# Mutational analysis of an antibody Fv against a bacterial FHA protein

Target, a bacterial FHA protein or one domain of it: MVLSKVVTTIGKPGVAVASITKRHQGHVLAHVEGPDRPLLNGTPMGESPVPLKHGDRITLAGTEMQFEQG

Starting Fv, with heavy (H:) and light (L:) chains each numbered sequentially: VH: QVQLVQSGAEVRKPGASVTVSCKTSGYKFIAFGIVWVRQAPGQGLEWMGVIYPFDSDTYFAQKFKGRVTLTRDTSTSTVFMELSSLRSDDTAIYYCARQPTVPGGGATPTGSIFWGQGTLVTVSS VL: DIVMTQSPLSLPVTPGEAASISCRSSQSLLNSNGNNLLDWYLQKPGQSPQLLIYLASNRATGVPHRFSGSGSGTEFTLKISRVEAEDVGVYYCMQYGDDMTFGQGTKVEIK

Folding the sequences together gives this model.
């Protein structure tokens, strides 16, 4: 998944929605809403947004995606 | 419902500072950036900068660097914009807005931006 | 910085006429997901900007069907099929692909 420069929302309303925010220094993944938490490299996210690195894998609402910077 | 509610109108003299607050509700405060935009009388809209409430990271338009400070209080879901060394040409309506979003995979288009109601700041001698 | 150029800057119209406003960007606003990162706003006197069209062509909730947006890349158009008295105000395009920039505004008024 190749992301644009702005806030991108991913997922399914009512299940799990996350945001990926492009900041001037990298990208940040946040859980926005829904009962299912995103998995980052297989580990459920906490409440706080986390920085993304190239190659990170995100699982959300049963779909796995890979973050690519480039 | 997403809401951004701003503090009331302000009058200041040149050389003073002003702070405008922007209280948010209806969404996860730390998940989105808040942008600030102003509009002088009879003029267009001008972006000032952005704060990311999660960690207070900020970025400013070059015109405003050194005069604008953005802060937040996560316990009240509120962002604050302070503009210092005021001049008469800083008279404007100041708006906060939640950073716009675009859909990624699996989502419908939802590219909405949510604006505060605006705060008039008048700078006069 | 992405520069946004609107034309015309002033648009007097007779009620019931169509109106067309163009917006050109200095760089493409089309992102890798196929979305054009451009919105259209109407600002009436004393009010906050009101979203009309998002992502170039999607009508916002509650916006009358006489408003439509089109275009891609660097050229965008807002059309009002039959202008009504309540449509008076200043129309802005806004890009948000790289920070945020606005067009200069188009003042639509009844002549």
């Amino acid at each position: 998944m190749v992301l644009s420069k702005v806030v991108t929302t991913i997922g399914k309303p009512g299940v799990a929605v996350a945001s990926i925010t492009k900041r001037h220094q990298g990208h940040v993944l946040a859980h926005v809403e829904g009962p299912d938490r995103p998995l980052l490299n297989g580990t459920p996210m906490g409440e706080s947004p986390v920085p993304l690195k190239h190659g990170d894998r995100i699982t959300l609402a049963g779909t796995e995606m890979q973050f690519e910077q480039g | 419902q997403v809401q951004l509610v701003q503090s009331g109108a302000e009058v200041r003299k040149p050389g003073a500072s002003v702070t405008v607050s922007c209280k948010t509700s209806g969404y996860k405060f730390i998940a989105f950036g808040i942008v600030w935009v102003r509009q002088a009388p009879g003029q267009g809209l001008e972006w000032m900068g952005v704060i990311y409430p999660f960690d207070s990271d900020t970025y400013f338009a070059q015109k405003f660097k050194g005069r604008v400070t953005l802060t937040r209080d996560t316990s009240t879901s509120t962002v604050f914009m302070e503009l210092s060394s005021l001049r008469s040409d800083d008279t404007a309506i100041y708006y906060c807005a939640r950073q716009p979003t675009v859909p990624g995979g699996g989502a419908t288009p939802t590219g909405s931006i949510f604006w505060g109601q605006g705060t008039l700041v008048t700078v006069s001698s | 910085d992405i520069v946004m150029t609107q034309s015309p800057l002033s648009l007097p119209v007779t009620p019931g006429e169509a109106a067309s406003i163009s917006c050109r960007s200095s760089q493409s606003l089309l992102n890798s997901n196929g979305n054009n990162l451009l919105d259209w706003y109407l600002q009436k006197p004393g009010q906050s900007p009101q979203l009309l069209i998002y992502l170039a062509s999607n009508r916002a909730t509650g916006v009358p069907h006489r408003f439509s947006g089109s275009g891609s890349g660097t050229e965008f158009t807002l059309k009002i099929s039959r202008v009504e008295a309540e449509d008076v105000g200043v129309y802005y395009c806004m890009q948000y692909g790289d920070d945020m920039t606005f067009g200069q505004g188009t003042k639509v008024e009844i002549k």

All structures and binding effects described here were predicted by computation, and none was measured.

## 1. H:T110I

H:T110, in CDR-H3, had no lasting contact with the target. The H:T110I form was predicted to perform on a par with the starting design, which remained the reference. The isoleucine reached target T9, but this added packing apparently counted for little.

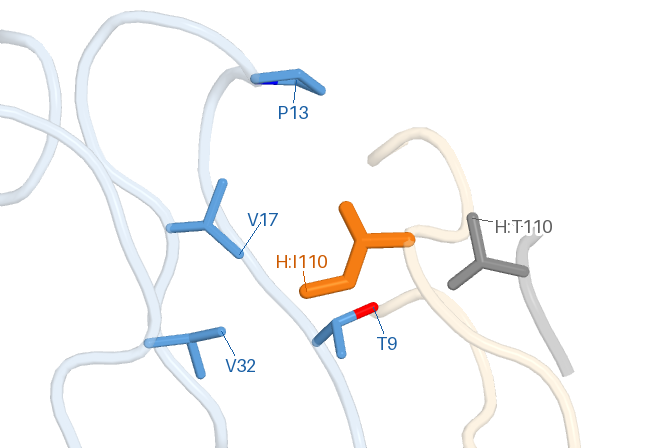
H:T110I near target T9, P13, V17 and V32, with the old side chain gray, the new one orange and target residues blue. Here and below, any dashes link polar atoms that lie close in one sampled model; the text counts only contacts that most of the models share.

## 2. H:F54M and L:L37W

H:F54 in CDR-H2 lay against target S48 and P49, and L:L37 in CDR-L1 against target V6. With H:F54M and L:L37W present, the binder's hold was predicted to loosen greatly. No reliable binding mode emerged. Losing the aromatic ring or crowding V6 with tryptophan could each have been responsible.

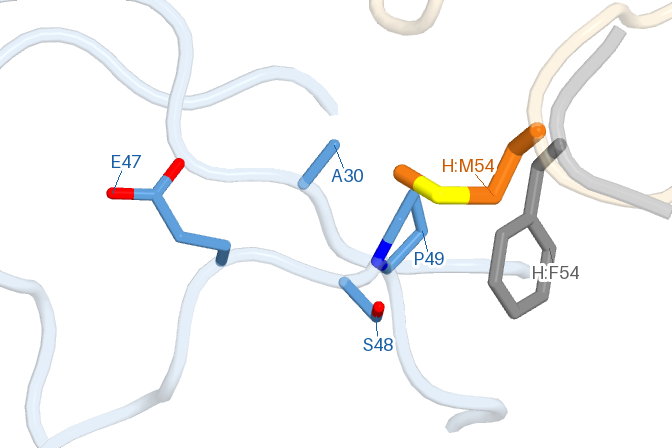
H:F54M with target A30, E47, S48 and P49.

## 3. L:N31H

L:N31, in CDR-L1, only grazed target S4. Compared with the reference, L:N31H was computed to bind better, and this variant became the new reference. The histidine rested against target L3, probably offering that leucine a broader surface than the amide had. Elsewhere, H:F32 gained packing with target T9 and S19, while H:K28 lost its salt bridge to target E47.

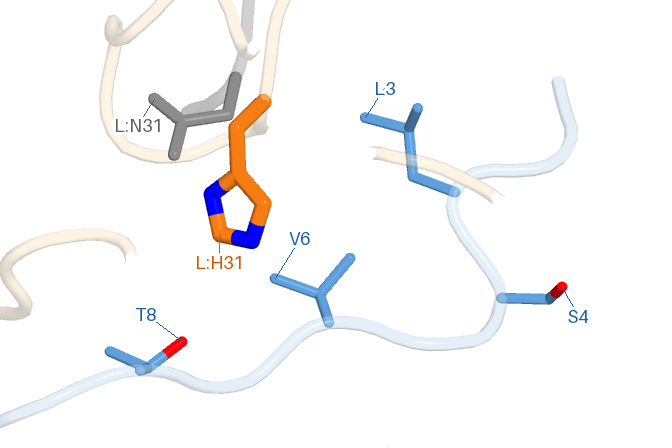
L:N31H with target L3, S4, V6 and T8.

## 4. H:Q99E and H:G105F

In CDR-H3, H:Q99 contacted target V7, and H:G105 brushed target I10. Against the target, the form with H:Q99E and H:G105F was predicted to perform far worse than the reference. Its position was uncertain. A charge beside hydrophobic V7 may have been costly, as may a large ring replacing a flexible glycine.

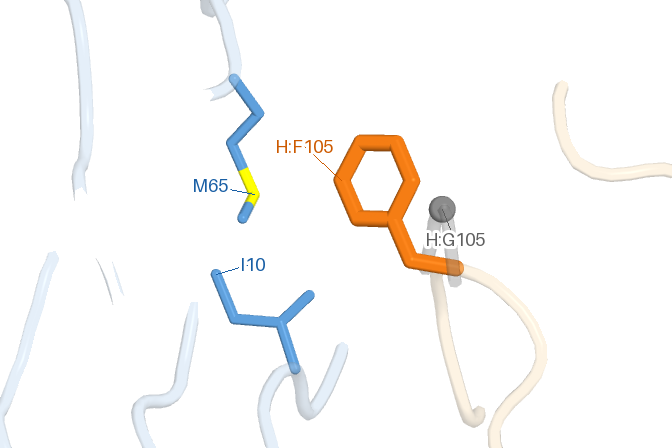
H:G105F with target I10 and M65.

## 5. H:G111S, L:N35Y and L:D99P

Neither H:G111 (CDR-H3) nor L:N35 (CDR-L1) touched the target consistently, whereas L:D99 (CDR-L3) formed a salt bridge with target K5. With H:G111S, L:N35Y and L:D99P in place, a much looser hold was expected. The complex could not be modelled reliably. Proline, which removes the charge and restricts the backbone, was a plausible cause but was not tested alone.

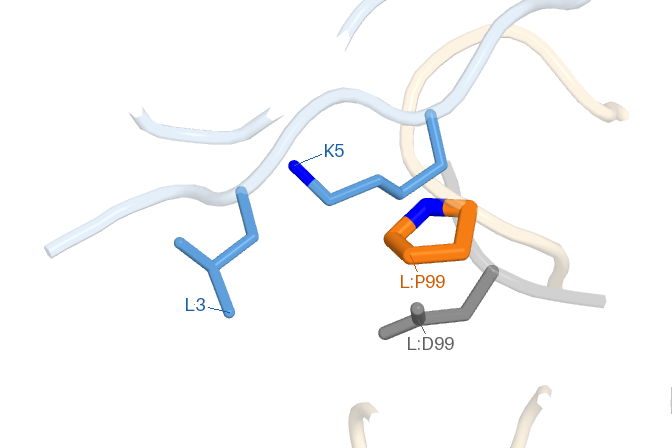
L:D99P with target L3 and K5.

## 6. L:G97R, L:D98I and L:D99N

In CDR-L3, L:G97 made backbone hydrogen bonds with target S4 and K5, while L:D98 and L:D99 both paired with that lysine's charge. The comparison of L:G97R, L:D98I and L:D99N with the reference indicated far weaker predicted binding. No clear pose was found. Removing both acids and adding arginine probably made the loop inhospitable to K5.

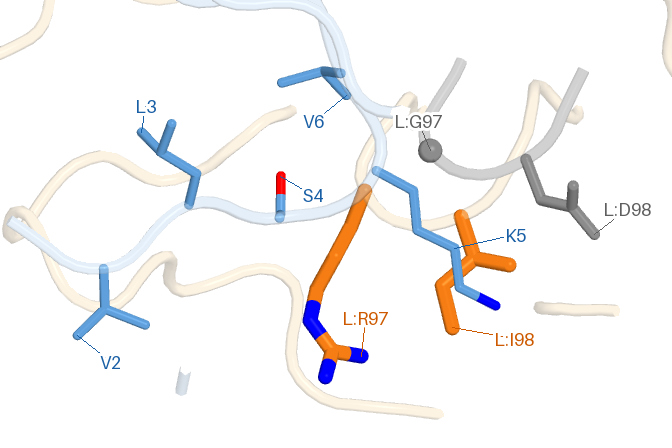
L:G97R and L:D98I with target V2 to V6.

## 7. H:Y52L, H:F54S and L:D98M

In CDR-H2, H:Y52 touched target T21 and R23, and H:F54 touched target R23, V28 and P49. L:D98 bonded to target S4 and K5. The form with H:Y52L, H:F54S and L:D98M was predicted to perform far worse than the reference. It had no dependable pose, perhaps because it sacrificed aromatic packing and a salt bridge together.

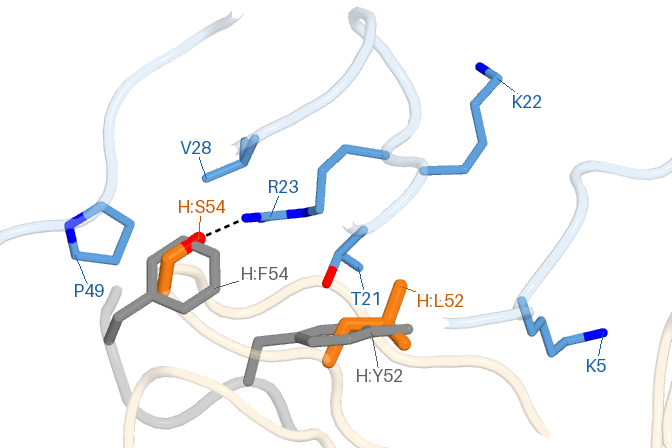
H:F54S and H:Y52L with target T21, R23, V28 and P49.

## 8. H:G104S and L:G97W

Both glycines made backbone hydrogen bonds, H:G104 (CDR-H3) with target T9 and L:G97 with target S4 and K5. Given H:G104S and L:G97W, the modelled hold loosened. Serine kept the T9 bond. Tryptophan covered target V2, L3 and S4 and kept the K5 bond, but lost the one to S4. The added bulk may have disturbed the backbone pairing, although neither mutation was isolated.

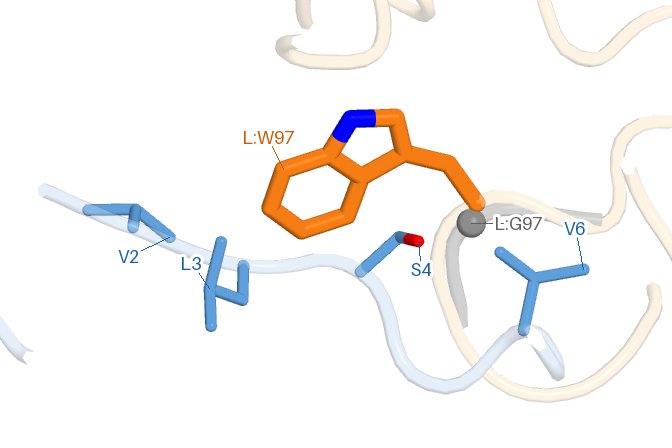
L:G97W with target V2, L3, S4 and V6.

## 9. H:V102A and L:D98Q

H:V102, in CDR-H3, touched target V6 and paired with the backbone of target V7 and T9, while L:D98 engaged target S4 and K5. Relative to the reference, H:V102A with L:D98Q gave far poorer computed binding. The pose was unresolved. Alanine favors an extended backbone less than valine does, and glutamine cannot form a salt bridge, so either could have contributed.

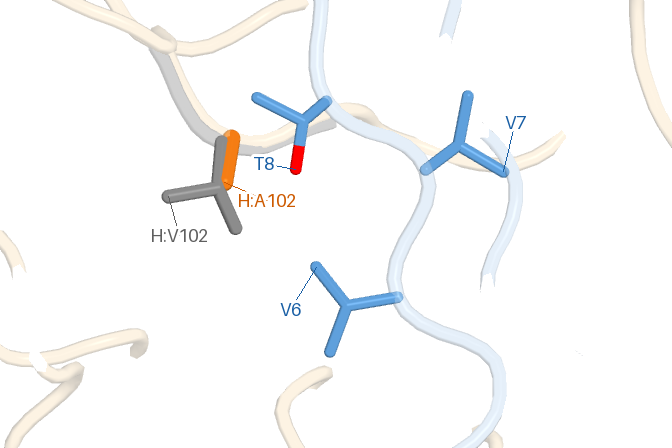
H:V102A with target V6, V7 and T8.

## 10. H:T101G and L:G97S

H:T101, in CDR-H3, sat against target V7 and T9, and L:G97 paired with target S4 and K5. Against the target, the form with H:T101G and L:G97S was predicted to fall far below the reference. No trustworthy complex resulted. Glycine may have cost packing and slackened CDR-H3, or serine may have hindered the close approach of CDR-L3.

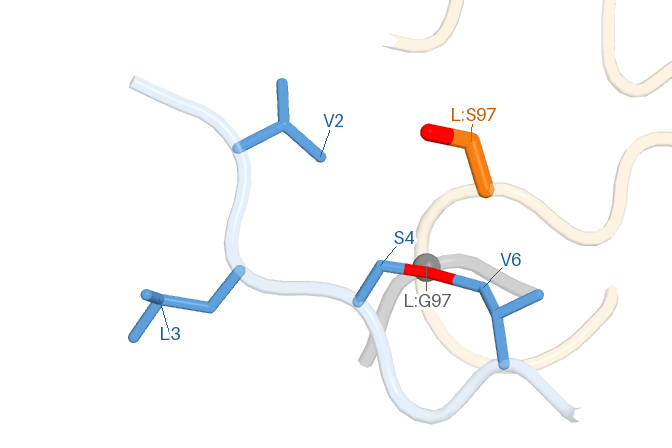
L:G97S with target V2, L3, S4 and V6.

## 11. H:F54I and H:Y59D

H:F54 contacted target R23, V28 and P49. H:Y59, also in CDR-H2, touched target K5 and R23 and hydrogen-bonded to target Q25. Once H:F54I and H:Y59D were present, the hold was predicted to loosen sharply. Isoleucine retained V28 and P49 but not R23, and aspartate scarcely reached K5. The loss of both rings from around R23 was a likely explanation.

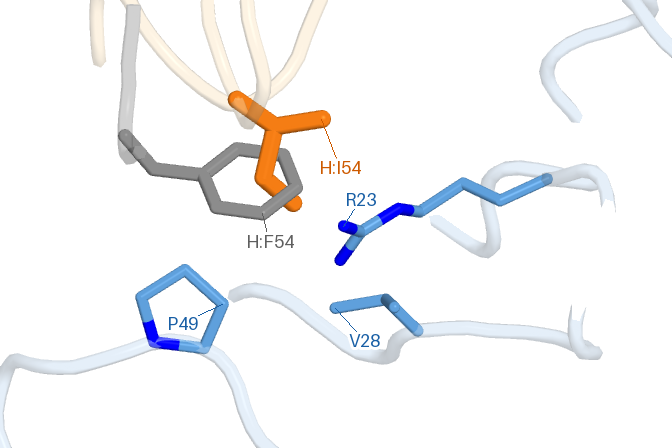
H:F54I with target R23, V28 and P49.

## 12. H:V102T and H:G104A

H:V102 and H:G104 together paired with the target backbone at V7 and T9, and the valine also touched target V6. Set against the reference, H:V102T with H:G104A was roughly equivalent in predicted binding and was not retained. The backbone bonds survived, and although threonine lost the V6 contact, L:H31 gained one. Threonine's branched shape probably preserved the extended conformation.

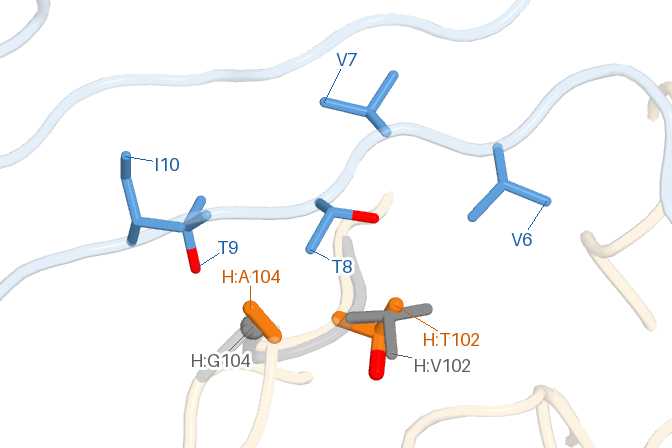
H:V102T and H:G104A with target V6 to I10.

## 13. H:P103K

H:P103, in CDR-H3, made only glancing contact with target T8 and T9. The H:P103K form was predicted to perform far worse than the reference. It could not be placed with confidence, and such slight contacts did not explain the loss. Proline may have shaped the loop so that its neighbors could pair with the target strand.

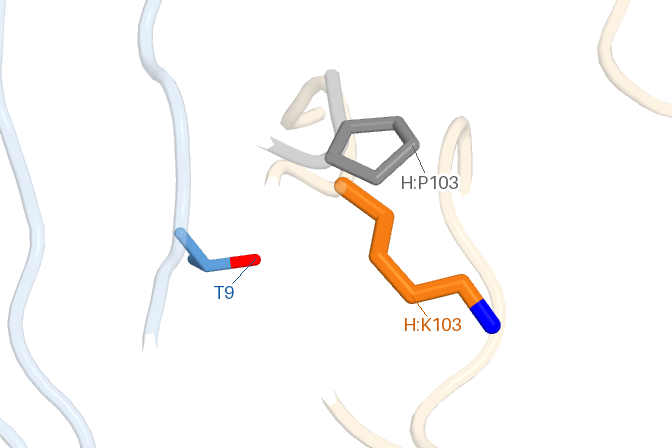
H:P103K with target T9.

## 14. H:I30L and H:A31L

In CDR-H1, H:I30 lay against target P49, and the backbone of H:A31 hydrogen-bonded to target S19. With H:I30L and H:A31L present, the expected hold weakened greatly. No settled pose emerged. The first exchange was conservative, so crowding near S19 on replacing the small alanine seemed the likelier cause.

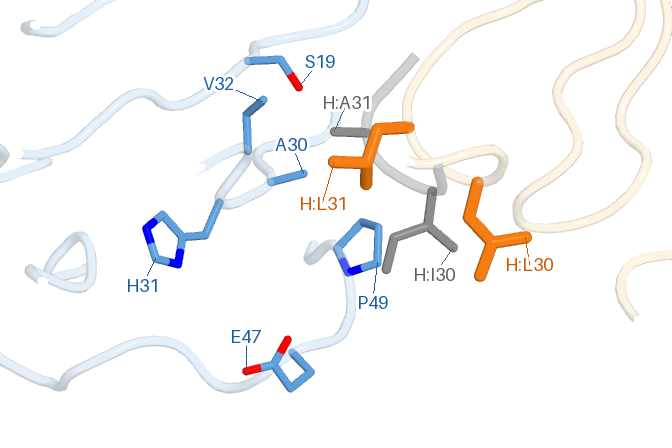
H:A31L and H:I30L with target S19, V32 and P49.

## 15. H:D57S, H:G104E and L:D99S

H:D57, in CDR-H2, formed a salt bridge with target R23 and a hydrogen bond with target Q25. H:G104 bonded to target T9, and L:D99 to target K5. Beside the reference, the combination of H:D57S, H:G104E and L:D99S showed far worse computed binding. Its pose was unreliable, possibly because both basic target residues lost an acidic partner, though glutamate might also have disrupted CDR-H3.

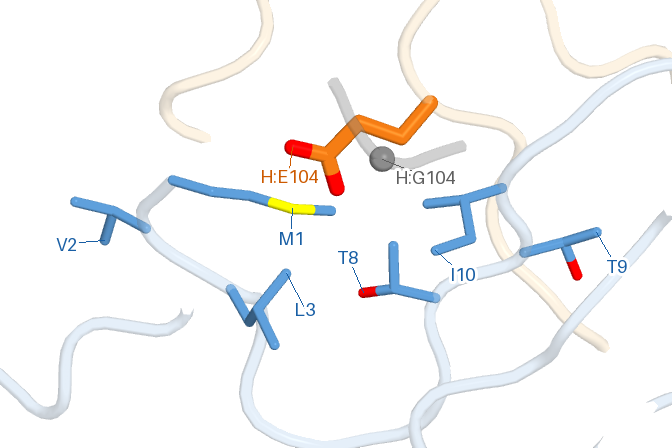
H:G104E with target T8, T9 and I10.

## 16. H:G106L

H:G106, in CDR-H3, had no persistent target contact. Against the target, the H:G106L form was predicted to perform worse than the reference. Leucine gained a contact with target G11, so the contacts did not account for the decline. The loop may have needed glycine's backbone freedom.

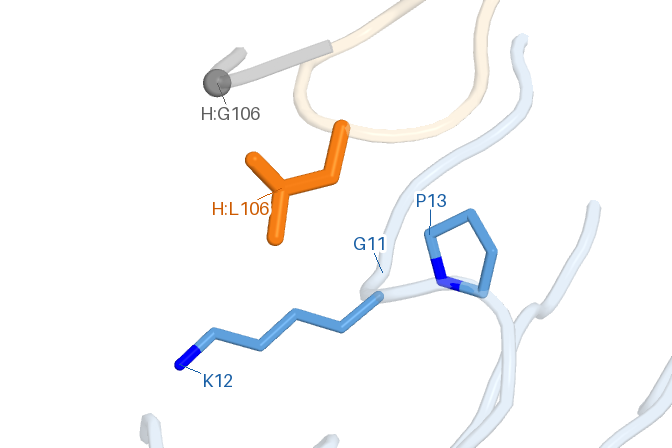
H:G106L with target G11, K12 and P13.

## 17. H:I30L, H:D57E and L:N35Y

H:I30 touched target P49, H:D57 engaged target R23 and Q25, and L:N35 had no regular partner. Provided H:I30L, H:D57E and L:N35Y were present, the hold was predicted to tighten, and this variant became the reference. Leucine kept the P49 contact, and tyrosine found no lasting one. Glutamate preserved the salt bridge and hydrogen bond while also lying against R23. Its longer reach may have helped, but the gain could be assigned only to the set.

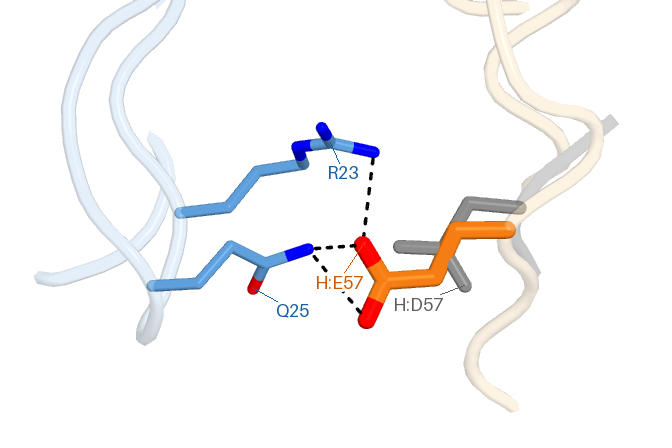
H:D57E with target R23 and Q25.

## 18. H:F32L and H:G111P

H:F32, in CDR-H1, rested on target V7 and V32, while H:G111 made no stable contact. Compared with the reference, H:F32L with H:G111P improved predicted binding, and both were kept. Leucine touched the same valines, and proline did not engage the target. H:K28 gained a backbone bond with target V32 and regained its salt bridge to target E47, while hydrogen bonds to target Q25 were lost. A better seated CDR-H1 or a stiffer CDR-H3 could each explain the gain.

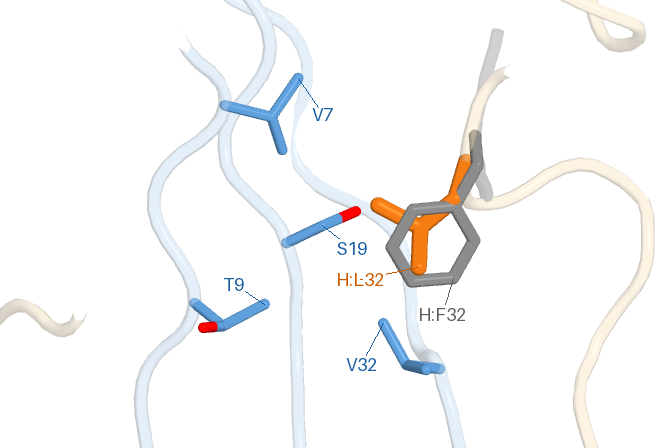
H:F32L with target V7, T9, S19 and V32.

## The resulting design and the target's preferences

The best design was variant 18, carrying H:I30L, H:F32L, H:D57E, H:G111P, L:N31H and L:N35Y. It was predicted to bind far better than the starting Fv, with a confidently modelled interface.

Final sequence: VH: QVQLVQSGAEVRKPGASVTVSCKTSGYKFLALGIVWVRQAPGQGLEWMGVIYPFDSETYFAQKFKGRVTLTRDTSTSTVFMELSSLRSDDTAIYYCARQPTVPGGGATPTPSIFWGQGTLVTVSS VL: DIVMTQSPLSLPVTPGEAASISCRSSQSLLHSNGYNLLDWYLQKPGQSPQLLIYLASNRATGVPHRFSGSGSGTEFTLKISRVEAEDVGVYYCMQYGDDMTFGQGTKVEIK

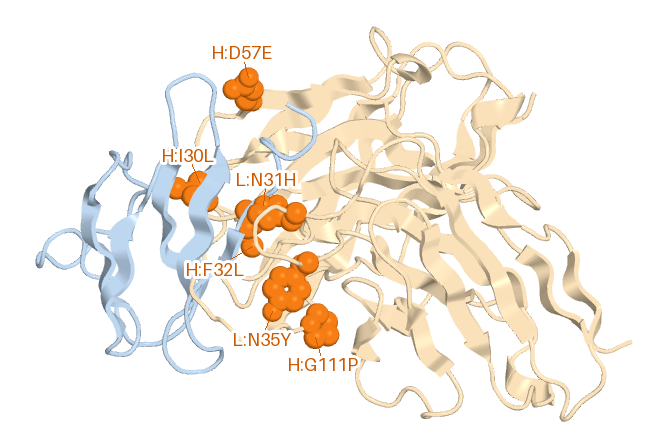
The whole final complex, with the target pale blue, the binder pale orange and side chains differing from the start as orange spheres.

The predictions favored a CDR-H3 paired with the target backbone at V7 and T9, with threonine at H:101, a β-branched residue at H:102, proline at H:103, a small residue at H:104 and glycine at H:106. Around target R23, they favored aromatic rings at H:52 and H:54 and acids at H:55 and H:57, although H:55 was never varied. In CDR-H1, the preferred design placed leucines against target P49, V7 and V32, alanine beside target S19 and lysine opposite target E47. On the light chain, the models favored histidine at L:31 against target L3, leucine at L:37 against target V6, glycine at L:97 and acids near target K5.

The predictions argued against removing those acids or the CDR-H2 rings, replacing H:P103, or adding bulk at small residues whose backbones bonded to the target, though much of this evidence came from combined mutations. Extra hydrophobic contact alone did not reliably improve predicted binding.